The target is a ThiS family protein from Bacillota.

Target sequence: MAKVTVKLFGVMRLDSKISGAQIEIERISDIFNVLNENIKSEAPQEKLLSFNDAVVFVNGERCKKKSFKPSNGDEIWLMSPSSGG

Starting antibody Fv, numbered sequentially along each chain: VH: DVQLQESGPSLVKPSQTLSLTCSVTGDSIDNDIWSWIRKFPGNRLEYMGYVLIDGESGYNPSLKSRISITRDTSKNQYYLDLNSVTTEDTATYYCANFALYYWGQGTLVTVSA VL: DIVLTQSPATLSVTPGNSVSLSCRASQSIHYLLHWYQQKSHESPRLLIKYATERMSGIPSRFSGSGSGTDFTLSINSVETEDFGMYFCQQPKGFLRTFGGGTKLEIK

This is the structural model for those sequences.
């Protein structure tokens, strides 16, 4: 388990109503489970988060593996790709 | 297999705008954050700024009144514009991804009358 | 506003000897420090990421150590191709910063 800081940006932040959180996880995919439980509880009308819909960065490095195990103190950014319109 | 290539003029006159292009191959620019860095003749490196995957940019405070970094996803390119240049802007300019793992070859830009 | 201070500014070394290069951060950056080599007329090359992780293809004579504010790049048995500039760089947050560099030159 690692204590990490998660930050959401752009559409991901606006749709989830979450700008950031400090959470304890084992792997990147756990972020979505933790945040989605918060969304279900605090903002049940909002869309749930998906790894496949996000571009994930760990300390500024693109992370393509949802199984990646972060370290304590890592900063993880969840971004949406820019799309036309 | 990501490759970056800088292009643009090698000579720019003082007070003009320095404009450079970075062409990215081997990945979509929608999949990373992209950077401009420069190296001055005295071997000092300066991180200039970045453009996010949503098109927002952030800049080194020392440059923020003069700098613009933009992108064009249809061409898989991103750009540097540096306004009102002086001879102190003479440097080798690099494009790179945000993690600074992939670098272009660099292009020397000389600012002189 | 994270400042990286590299020392010494210049290291003169006879090939075969070992050297250590220092990078100090103005505040704790945990393990978030990268080391680059730049030879004349080349782009910077990433040697060590995250303080200790040697990149693929980098000779084992290069190693990184440290955490927090004090970091060291060690080169065991310097070879003639190792001469050039060495930079530390911090990737914390959005604004990347570089140290002032250490020039490694032949004695």
């Amino acid at each position: 388990m690692a204590k990490v800081t998660v930050k959401l940006f752009g559409v991901m932040r606006l749709d989830s109503k979450i700008s950031g959180a400090q959470i304890e996880i084992e792997r990147i995919s756990d972020i979505f489970n933790v945040l989605n439980e918060n969304i279900k509880s605090e903002a049940p009308q909002e869309k749930l988060l998906s790894f496949n819909d996000a571009v994930v960065f760990v300390n500024g490095e693109r992370c393509k593996k949802k199984s990646f195990k972060p370290s304590n103190g890592d900063e993880i950014w969840l971004m949406s790709p820019s799309s036309g319109g | 297999d990501v490759q970056l290539q800088e292009s643009g003029p090698s000579l720019v006159k003082p007070s003009q705008t320095l404009s450079l292009t970075c062409s990215v191959t081997g990945d979509s620019i929608d999949n990373d954050i992209w950077s401009w860095i420069r190296k001055f003749p005295g071997n000092r490196l300066e991180y200039m700024g970045y453009v996010l995957i949503d098109g927002e940019s952030g800049y080194n405070p020392s440059l923020k009144s003069r700098i613009s970094i933009t992108r064009d996803t249809s061409k898989n390119q991103y750009y540097l514009d540096l306004n009102s240049v002086t001879t102190e802007d003479t440097a080798t300019y690099y494009c790179a991804n945000f993690a600074l793992y992939y670098w272009g070859q660099g292009t020397l830009v000389t600012v002189s009358a | 506003d994270i400042v990286l201070t590299q020392s010494p500014a210049t290291l003169s070394v006879t090939p075969g000897n070992s050297v250590s290069l220092s990078c100090r951060a103005s505040q704790s950056i945990h393990y978030l420090l990268h080391w680059y080599q730049q030879k004349s007329h080349e782009s910077p090359r990433l040697l060590i990421k995250y303080a200790t992780e040697r990149m693929s293809g980098i000779p084992s004579r290069f190693s990184g150590s440290g955490s927090g504010t004090d970091f060291t790049l060690s080169i065991n048995s310097v070879e003639t191709e190792d001469f050039g500039m060495y930079f530390c760089q911090q990737p914390k947050g959005f604004l990347r910063t570089f140290g002032g560099g250490t020039k490694l030159e032949i004695k």

None of these binders has been made or assayed, so all structures and outcomes are predictions.

## Heavy-chain A99G

Heavy-chain Ala99, in CDR-H3, rests against the target's Glu61. What happens when A99G removes its methyl group?

The design scores far below the parent sequence (the best design so far), and the mutation is dropped. Gly99 only grazes target Gly60, and light-chain Tyr31 loses its hydrogen bond to target Asn59. The methyl probably fills a small space and steadies the loop.

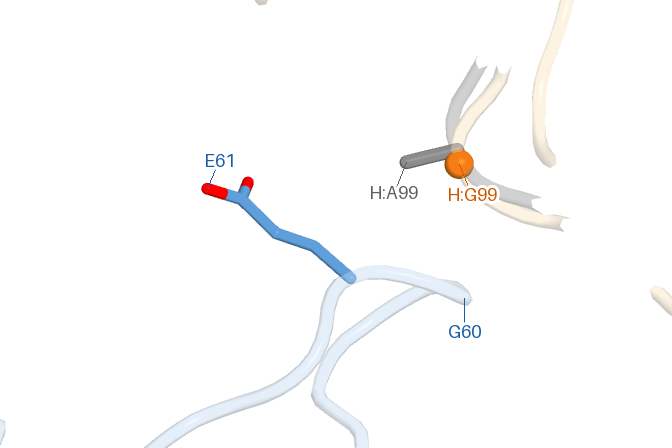
Heavy-chain A99G beside target Gly60 and Glu61, with the old side chain gray, the new one orange and target residues blue. Only one of the repeated predictions is pictured each time, with dashes for its possible hydrogen bonds; the text goes by what most predictions agree on, which may be fewer bonds.

## Heavy-chain D30T

Does D30T matter in CDR-H1, where heavy-chain Asp30 just brushes target Val55?

It scores about level with the parent sequence, so Asp30 stays. Threonine settles against target Ser82, but that contact apparently adds little.

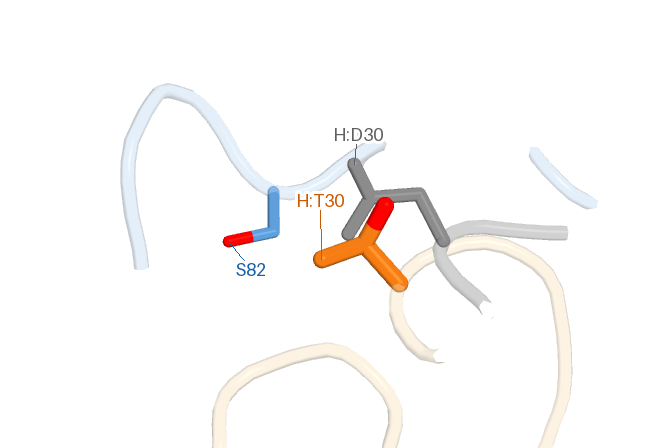
Heavy-chain D30T with target Ser82.

## Heavy-chain F98H

Heavy-chain Phe98 in CDR-H3 lies against target Gly60 and Trp77. How does the smaller, more polar ring of F98H fare?

This design scores above the parent sequence and replaces it. His98 keeps the Trp77 contact. Heavy-chain Leu52 now meets target Phe9, and light-chain His30 and Tyr31 pack against target Gly73 and Asp74, although the light chain loses polar links to target Asn59 and Glu61. The smaller ring may let the surrounding loops settle more favorably.

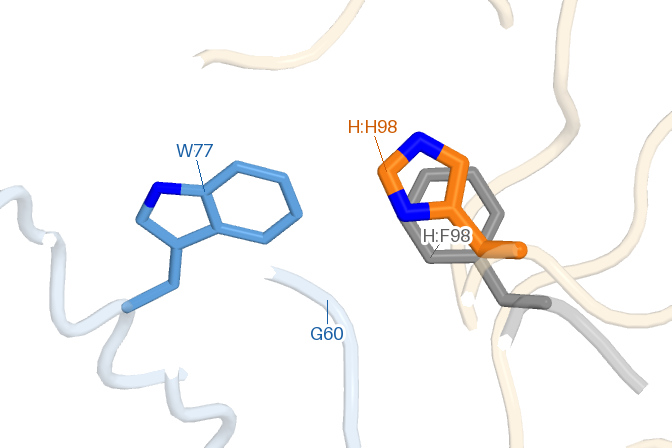
Heavy-chain F98H with target Gly60 and Trp77.

## Light-chain G93N

The backbone of light-chain Gly93, in CDR-L3, hydrogen-bonds to target Glu75. What does adding a side chain through G93N do?

The result scores below the parent sequence and is set aside. Asn93 finds no lasting contact, and neighboring Lys92 loses its hydrogen bond to target Gly73, though light-chain Tyr50 regains one to target Glu61. Glycine likely permits the close backbone approach this loop needs.

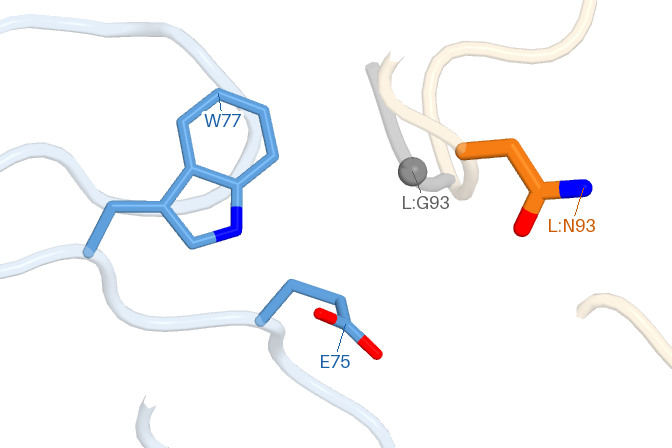
Light-chain G93N with target Glu75 and Trp77.

## Heavy-chain I33W and H98Q, light-chain Y31Q

Heavy-chain Ile33 (CDR-H1) covers target Phe57, Trp77 and Met79, and heavy-chain His98 also meets Trp77. Light-chain Tyr31 (CDR-L1) contacts target Ser71 and hydrogen-bonds to target Asp74. What if I33W, H98Q and Y31Q arrive together?

They score far below the parent sequence, and none is kept. The prediction gives no reliable placement for the binder, so there are no new contacts to interpret. Crowding by tryptophan or the loss of aromatic packing could be responsible, but no mutation can be singled out.

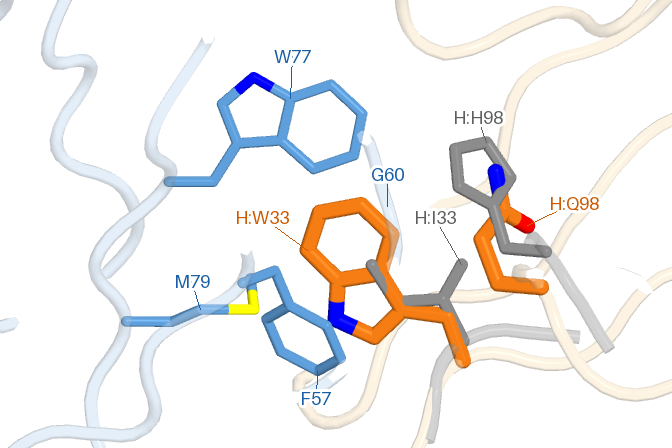
Heavy-chain I33W and H98Q with target Phe57, Gly60, Trp77 and Met79.

## Light-chain Y50T

Light-chain Tyr50 in CDR-L2 skims target Val58, Asn59 and Glu61. How does the shorter side chain of Y50T compare?

It scores below the parent sequence, so tyrosine remains. Thr50 makes no stable contact. Light-chain Lys49 regains a salt bridge to target Glu61, but contacts with target Phe9, Gly73 and Asp74 are lost elsewhere. The ring may help orient the binder despite its light touch.

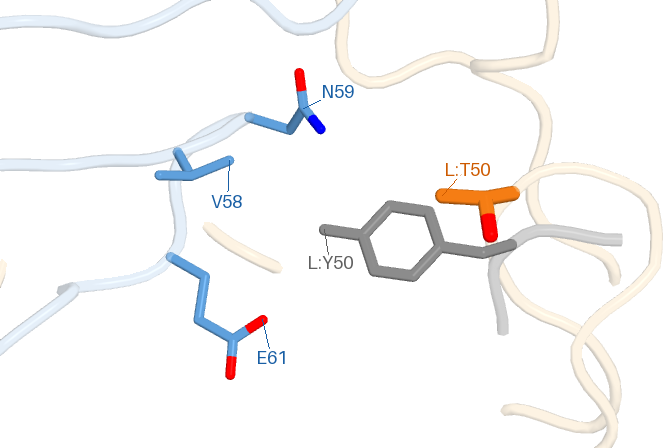
Light-chain Y50T with target Val58, Asn59 and Glu61.

## Heavy-chain D32E

Heavy-chain Asp32 in CDR-H1 hardly reaches target Phe57 and Gly60. Does lengthening it with D32E make a difference?

The design scores above the parent sequence, and the mutation is carried forward. Glu32 touches the target just as faintly, so its own contacts do not explain the gain. The effect may be indirect: heavy-chain Tyr50 and Leu52 now pack against target Trp77, and heavy-chain Glu56 hydrogen-bonds to the backbone of target Gly10.

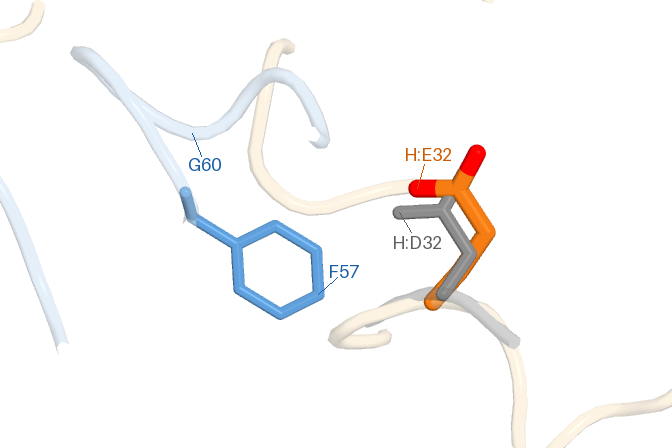
Heavy-chain D32E with target Phe57 and Gly60.

## Heavy-chain I33M

What follows when I33M puts a longer, unbranched side chain at heavy-chain Ile33, over target Phe57, Trp77 and Met79?

The score falls far below that of the parent sequence, and isoleucine is retained. Met33 keeps those partners and adds target Gly60, but heavy-chain Tyr50 and Leu52 lose their packing on target Trp77, and Leu52 also leaves target Phe9. Compact isoleucine seems to leave room for its neighbors.

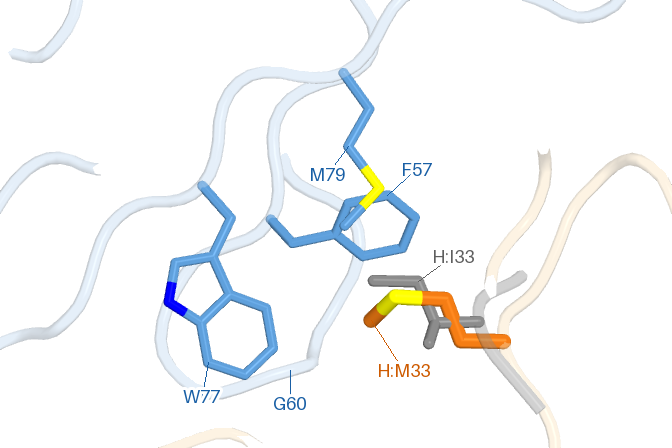
Heavy-chain I33M with target Phe57, Gly60, Trp77 and Met79.

## Heavy-chain A99H

Heavy-chain Ala99 now sits against target Gly60. What does a ring do here, in A99H?

This design scores far below the parent sequence and is discarded. His99 reaches both Gly60 and Glu61 of the target, yet hydrogen bonds to target Gly10 and Asn59 vanish elsewhere. Together with the glycine result, this suggests a space sized for a methyl group.

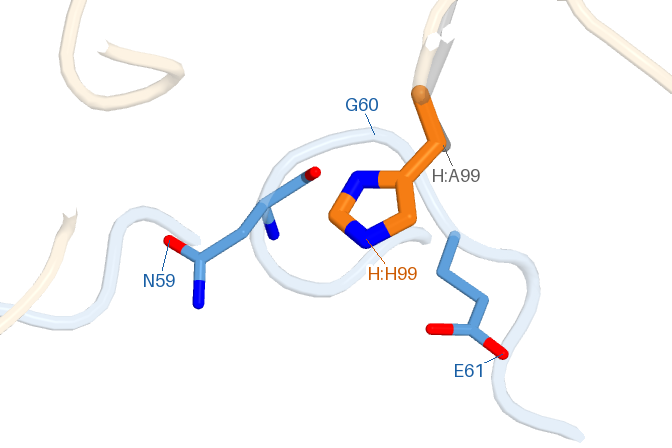
Heavy-chain A99H with target Asn59, Gly60 and Glu61.

## Heavy-chain L52F

Heavy-chain Leu52 in CDR-H2 nestles among target Phe9, Trp77 and Met79. How does this largely aromatic patch respond to L52F?

Phenylalanine scores far below the parent sequence's leucine, which stays. The ring keeps Phe9 and Met79 but loses Trp77, as does heavy-chain Tyr50, and the hydrogen bond to target Gly10 breaks. A flat, rigid ring probably fits poorly where branched leucine tucks in.

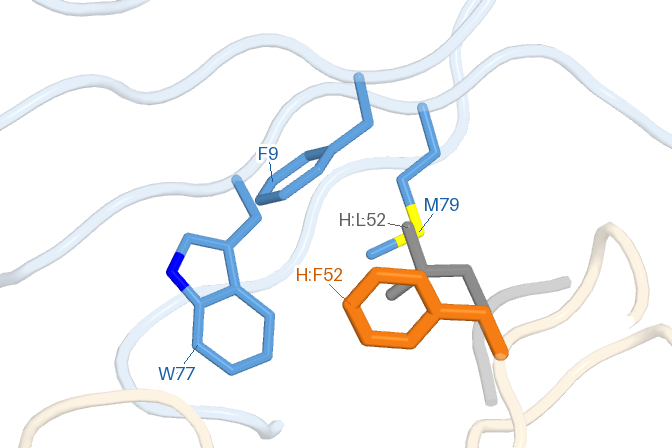
Heavy-chain L52F with target Phe9, Trp77 and Met79.

## Heavy-chain E56D, light-chain G93T and R96W

Heavy-chain Glu56 (CDR-H2) bonds to the backbone of target Gly10 and forms a salt bridge with target Arg13. In CDR-L3, light-chain Gly93 bonds to target Glu75, while light-chain Arg96 grazes target Asn59 and Gly60. What comes of combining E56D, G93T and R96W?

The combination scores far below the parent sequence and is dropped. Asp56 and Thr93 lose those polar links, while Trp96 leans on Gly60. Aspartate may be too short and threonine too bulky, though their effects cannot be separated from tryptophan's.

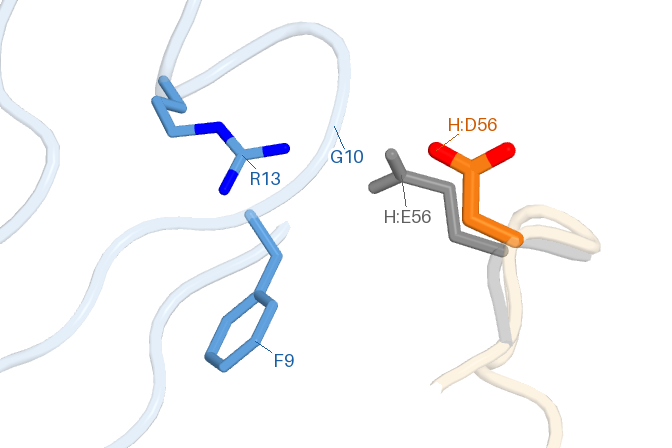
Heavy-chain E56D with target Phe9, Gly10 and Arg13.

## Heavy-chain D30N

Heavy-chain Asp30 now rests on target Ser82. Does removing its charge with D30N matter?

The design scores about the same as the parent sequence, which is retained. Asn30 has no persistent contact, suggesting, as threonine does, that this position contributes little.

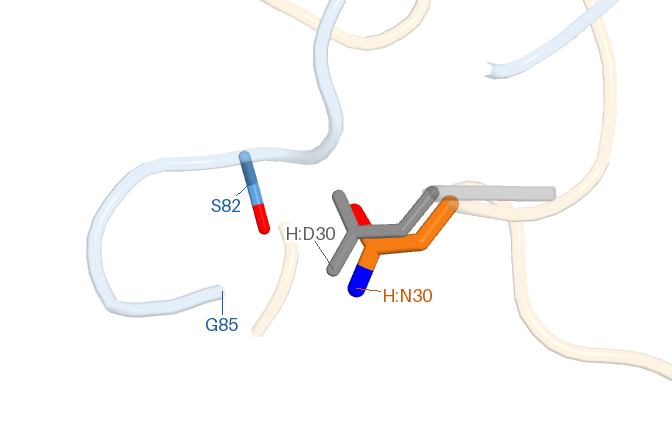
Heavy-chain D30N with target Ser82 and Gly85.

## Light-chain L32Q

Light-chain Leu32 in CDR-L1 lightly touches target Asn59, Gly73 and Asp74. How does L32Q fare among these polar surroundings?

It scores below the parent sequence and is not kept. Gln32 hydrogen-bonds to Asp74 and the Gly73 backbone, but light-chain Tyr31 loses its own bond to Asp74 and light-chain His30 slips off Gly73. The new bonds appear to displace existing contacts.

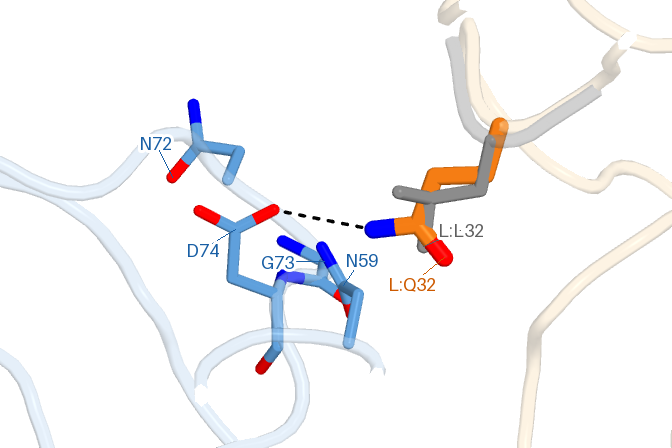
Light-chain L32Q with target Asn59, Asn72, Gly73 and Asp74.

## Heavy-chain I53D

Heavy-chain Ile53 in CDR-H2 lies across target Val55, Phe57 and Met79. What is the effect of introducing a charge with I53D?

Aspartate scores below the parent sequence, so Ile53 stays. Asp53 contacts target Ser82 instead and hydrogen-bonds to its backbone, which probably cannot repay the lost hydrophobic packing.

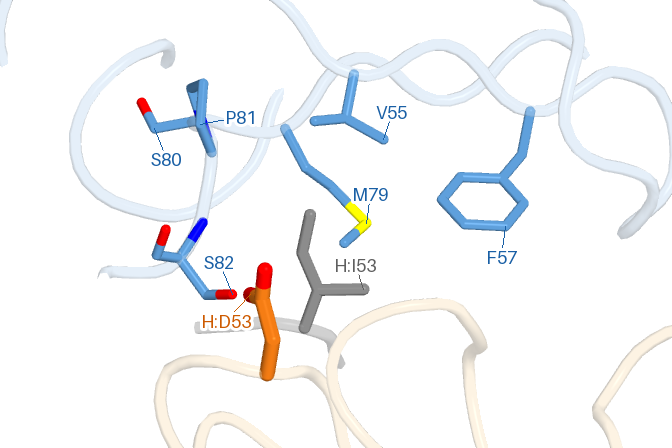
Heavy-chain I53D with target Val55, Phe57, Met79, Ser80, Pro81 and Ser82.

## Light-chain F94L

Light-chain Phe94 in CDR-L3 has only glancing contact with target Lys7 and Trp77. What does F94L change?

The design scores roughly even with the parent sequence and is not adopted. Leu94 packs against target Phe9 and Trp77, but extra hydrophobic contact here seems to bring no net benefit.

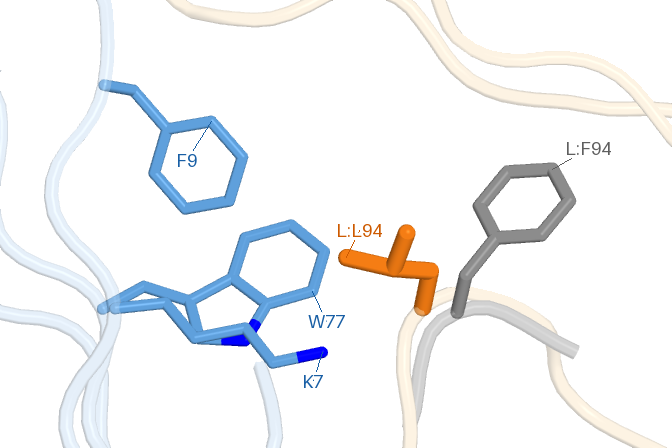
Light-chain F94L with target Lys7, Phe9 and Trp77.

## Heavy-chain E32F and I53M, light-chain H30S

Heavy-chain Glu32 brushes target Phe57 and Gly60, and heavy-chain Ile53 covers target Val55, Phe57 and Met79. Light-chain His30 (CDR-L1) lies on target Asn72 and Gly73. How do E32F, I53M and H30S perform together?

They score far below the parent sequence, and all are discarded. Phe32 meets target Glu61, Met53 trades Val55 and Met79 for target Arg62, and Ser30 loses touch. Heavy-chain Asn31 also loses its backbone bond to Arg62. Lost packing is a plausible cause, though no mutation is isolated.

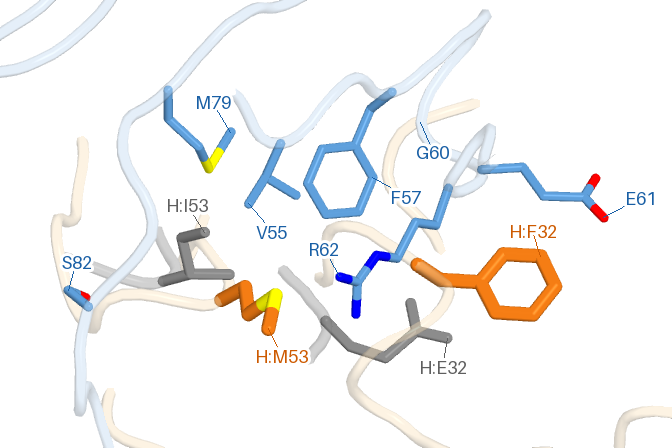
Heavy-chain I53M and E32F with target Val55, Phe57, Gly60, Glu61, Arg62, Met79 and Ser82.

## Heavy-chain E32D, light-chain H30Y and F94E

Heavy-chain Glu32 still skims target Phe57 and Gly60, light-chain His30 rests on target Asn72 and Gly73, and light-chain Phe94 grazes target Lys7 and Trp77. What happens when the reversion E32D joins H30Y and F94E?

This design scores above the parent sequence and takes its place. Glu94 forms a salt bridge with Lys7 while packing against Trp77. Tyr30 and Asp32 keep their predecessors' contacts, and light-chain Leu32 gains packing on Gly73. The new charge pair is an appealing explanation, but the gain belongs to the mutations as a group.

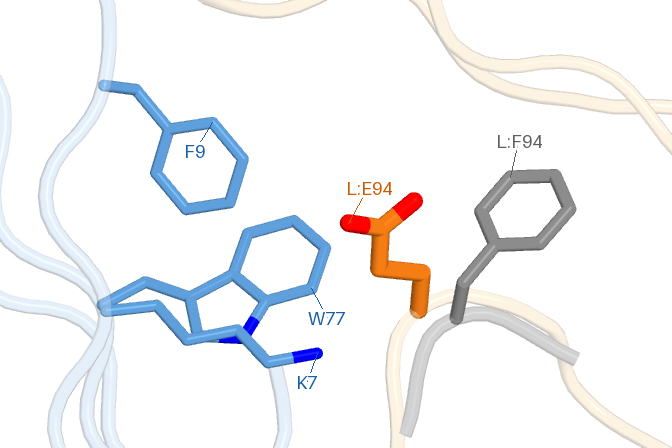
Light-chain F94E with target Lys7, Phe9 and Trp77.

## Heavy-chain N31D

Heavy-chain Asn31 in CDR-H1 hydrogen-bonds through its backbone to target Arg62. What does a negative charge from N31D do?

It scores about level with the parent sequence, so Asn31 remains. Asp31 keeps the backbone bond and adds a salt bridge to Arg62, whose benefit may be offset by the cost of stripping water from the charges.

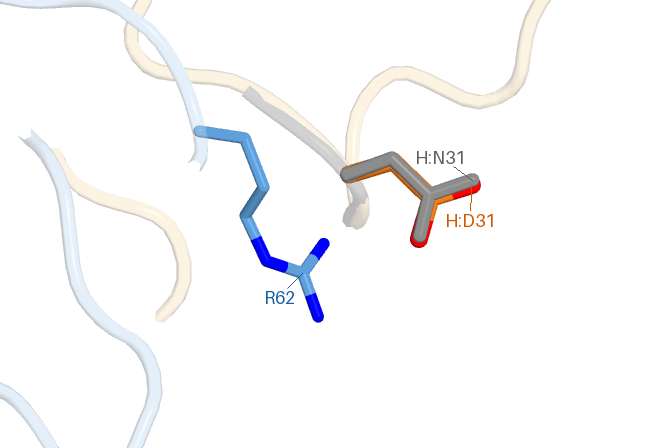
Heavy-chain N31D with target Arg62.

## What the predictions favor

The best design carries heavy-chain F98H with light-chain H30Y and F94E, heavy-chain position 32 having returned to aspartate. It scores far above the starting design, and its interface is predicted with confidence.

Final sequence: VH: DVQLQESGPSLVKPSQTLSLTCSVTGDSIDNDIWSWIRKFPGNRLEYMGYVLIDGESGYNPSLKSRISITRDTSKNQYYLDLNSVTTEDTATYYCANHALYYWGQGTLVTVSA VL: DIVLTQSPATLSVTPGNSVSLSCRASQSIYYLLHWYQQKSHESPRLLIKYATERMSGIPSRFSGSGSGTDFTLSINSVETEDFGMYFCQQPKGELRTFGGGTKLEIK

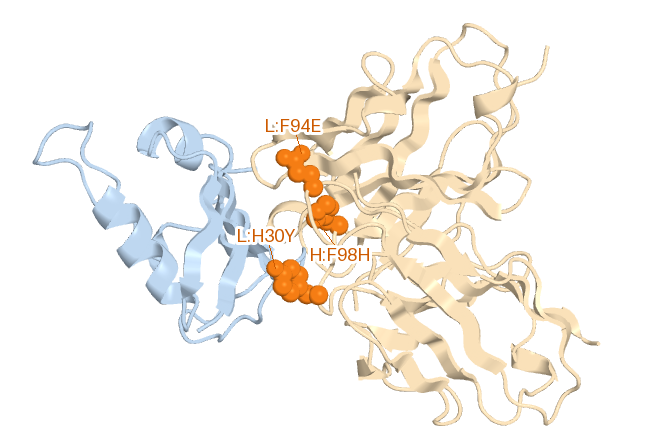
The final complex, with the target pale blue, the binder pale orange and side chains that differ from the start as orange spheres.

The predictions favor branched aliphatic side chains at heavy-chain Ile33, Leu52 and Ile53, covering the target's hydrophobic face of Phe9, Val55, Phe57, Trp77 and Met79. Heavy-chain Tyr50 and His98 add rings against target Trp77, with histidine preferred to phenylalanine at 98. Close approaches suit alanine at heavy-chain 99 and glycine at light-chain 93.

Around this core, the favored design pairs heavy-chain Glu56 with target Arg13 and light-chain Glu94 with target Lys7, while heavy-chain Tyr101 hydrogen-bonds to target Glu61. Light-chain Tyr30, Tyr31 and Leu32 line the target loop from Ser71 to Asp74, and light-chain Tyr50 rests on target Asn59. Heavy-chain positions 30 and 31 tolerate the small polar swaps tried.

For predicted binding, it is best to avoid longer, bulkier or charged replacements for the aliphatic core, resizing heavy-chain Ala99 or light-chain Gly93, shortening light-chain Tyr50, and adding hydrogen bonds at the expense of neighboring contacts.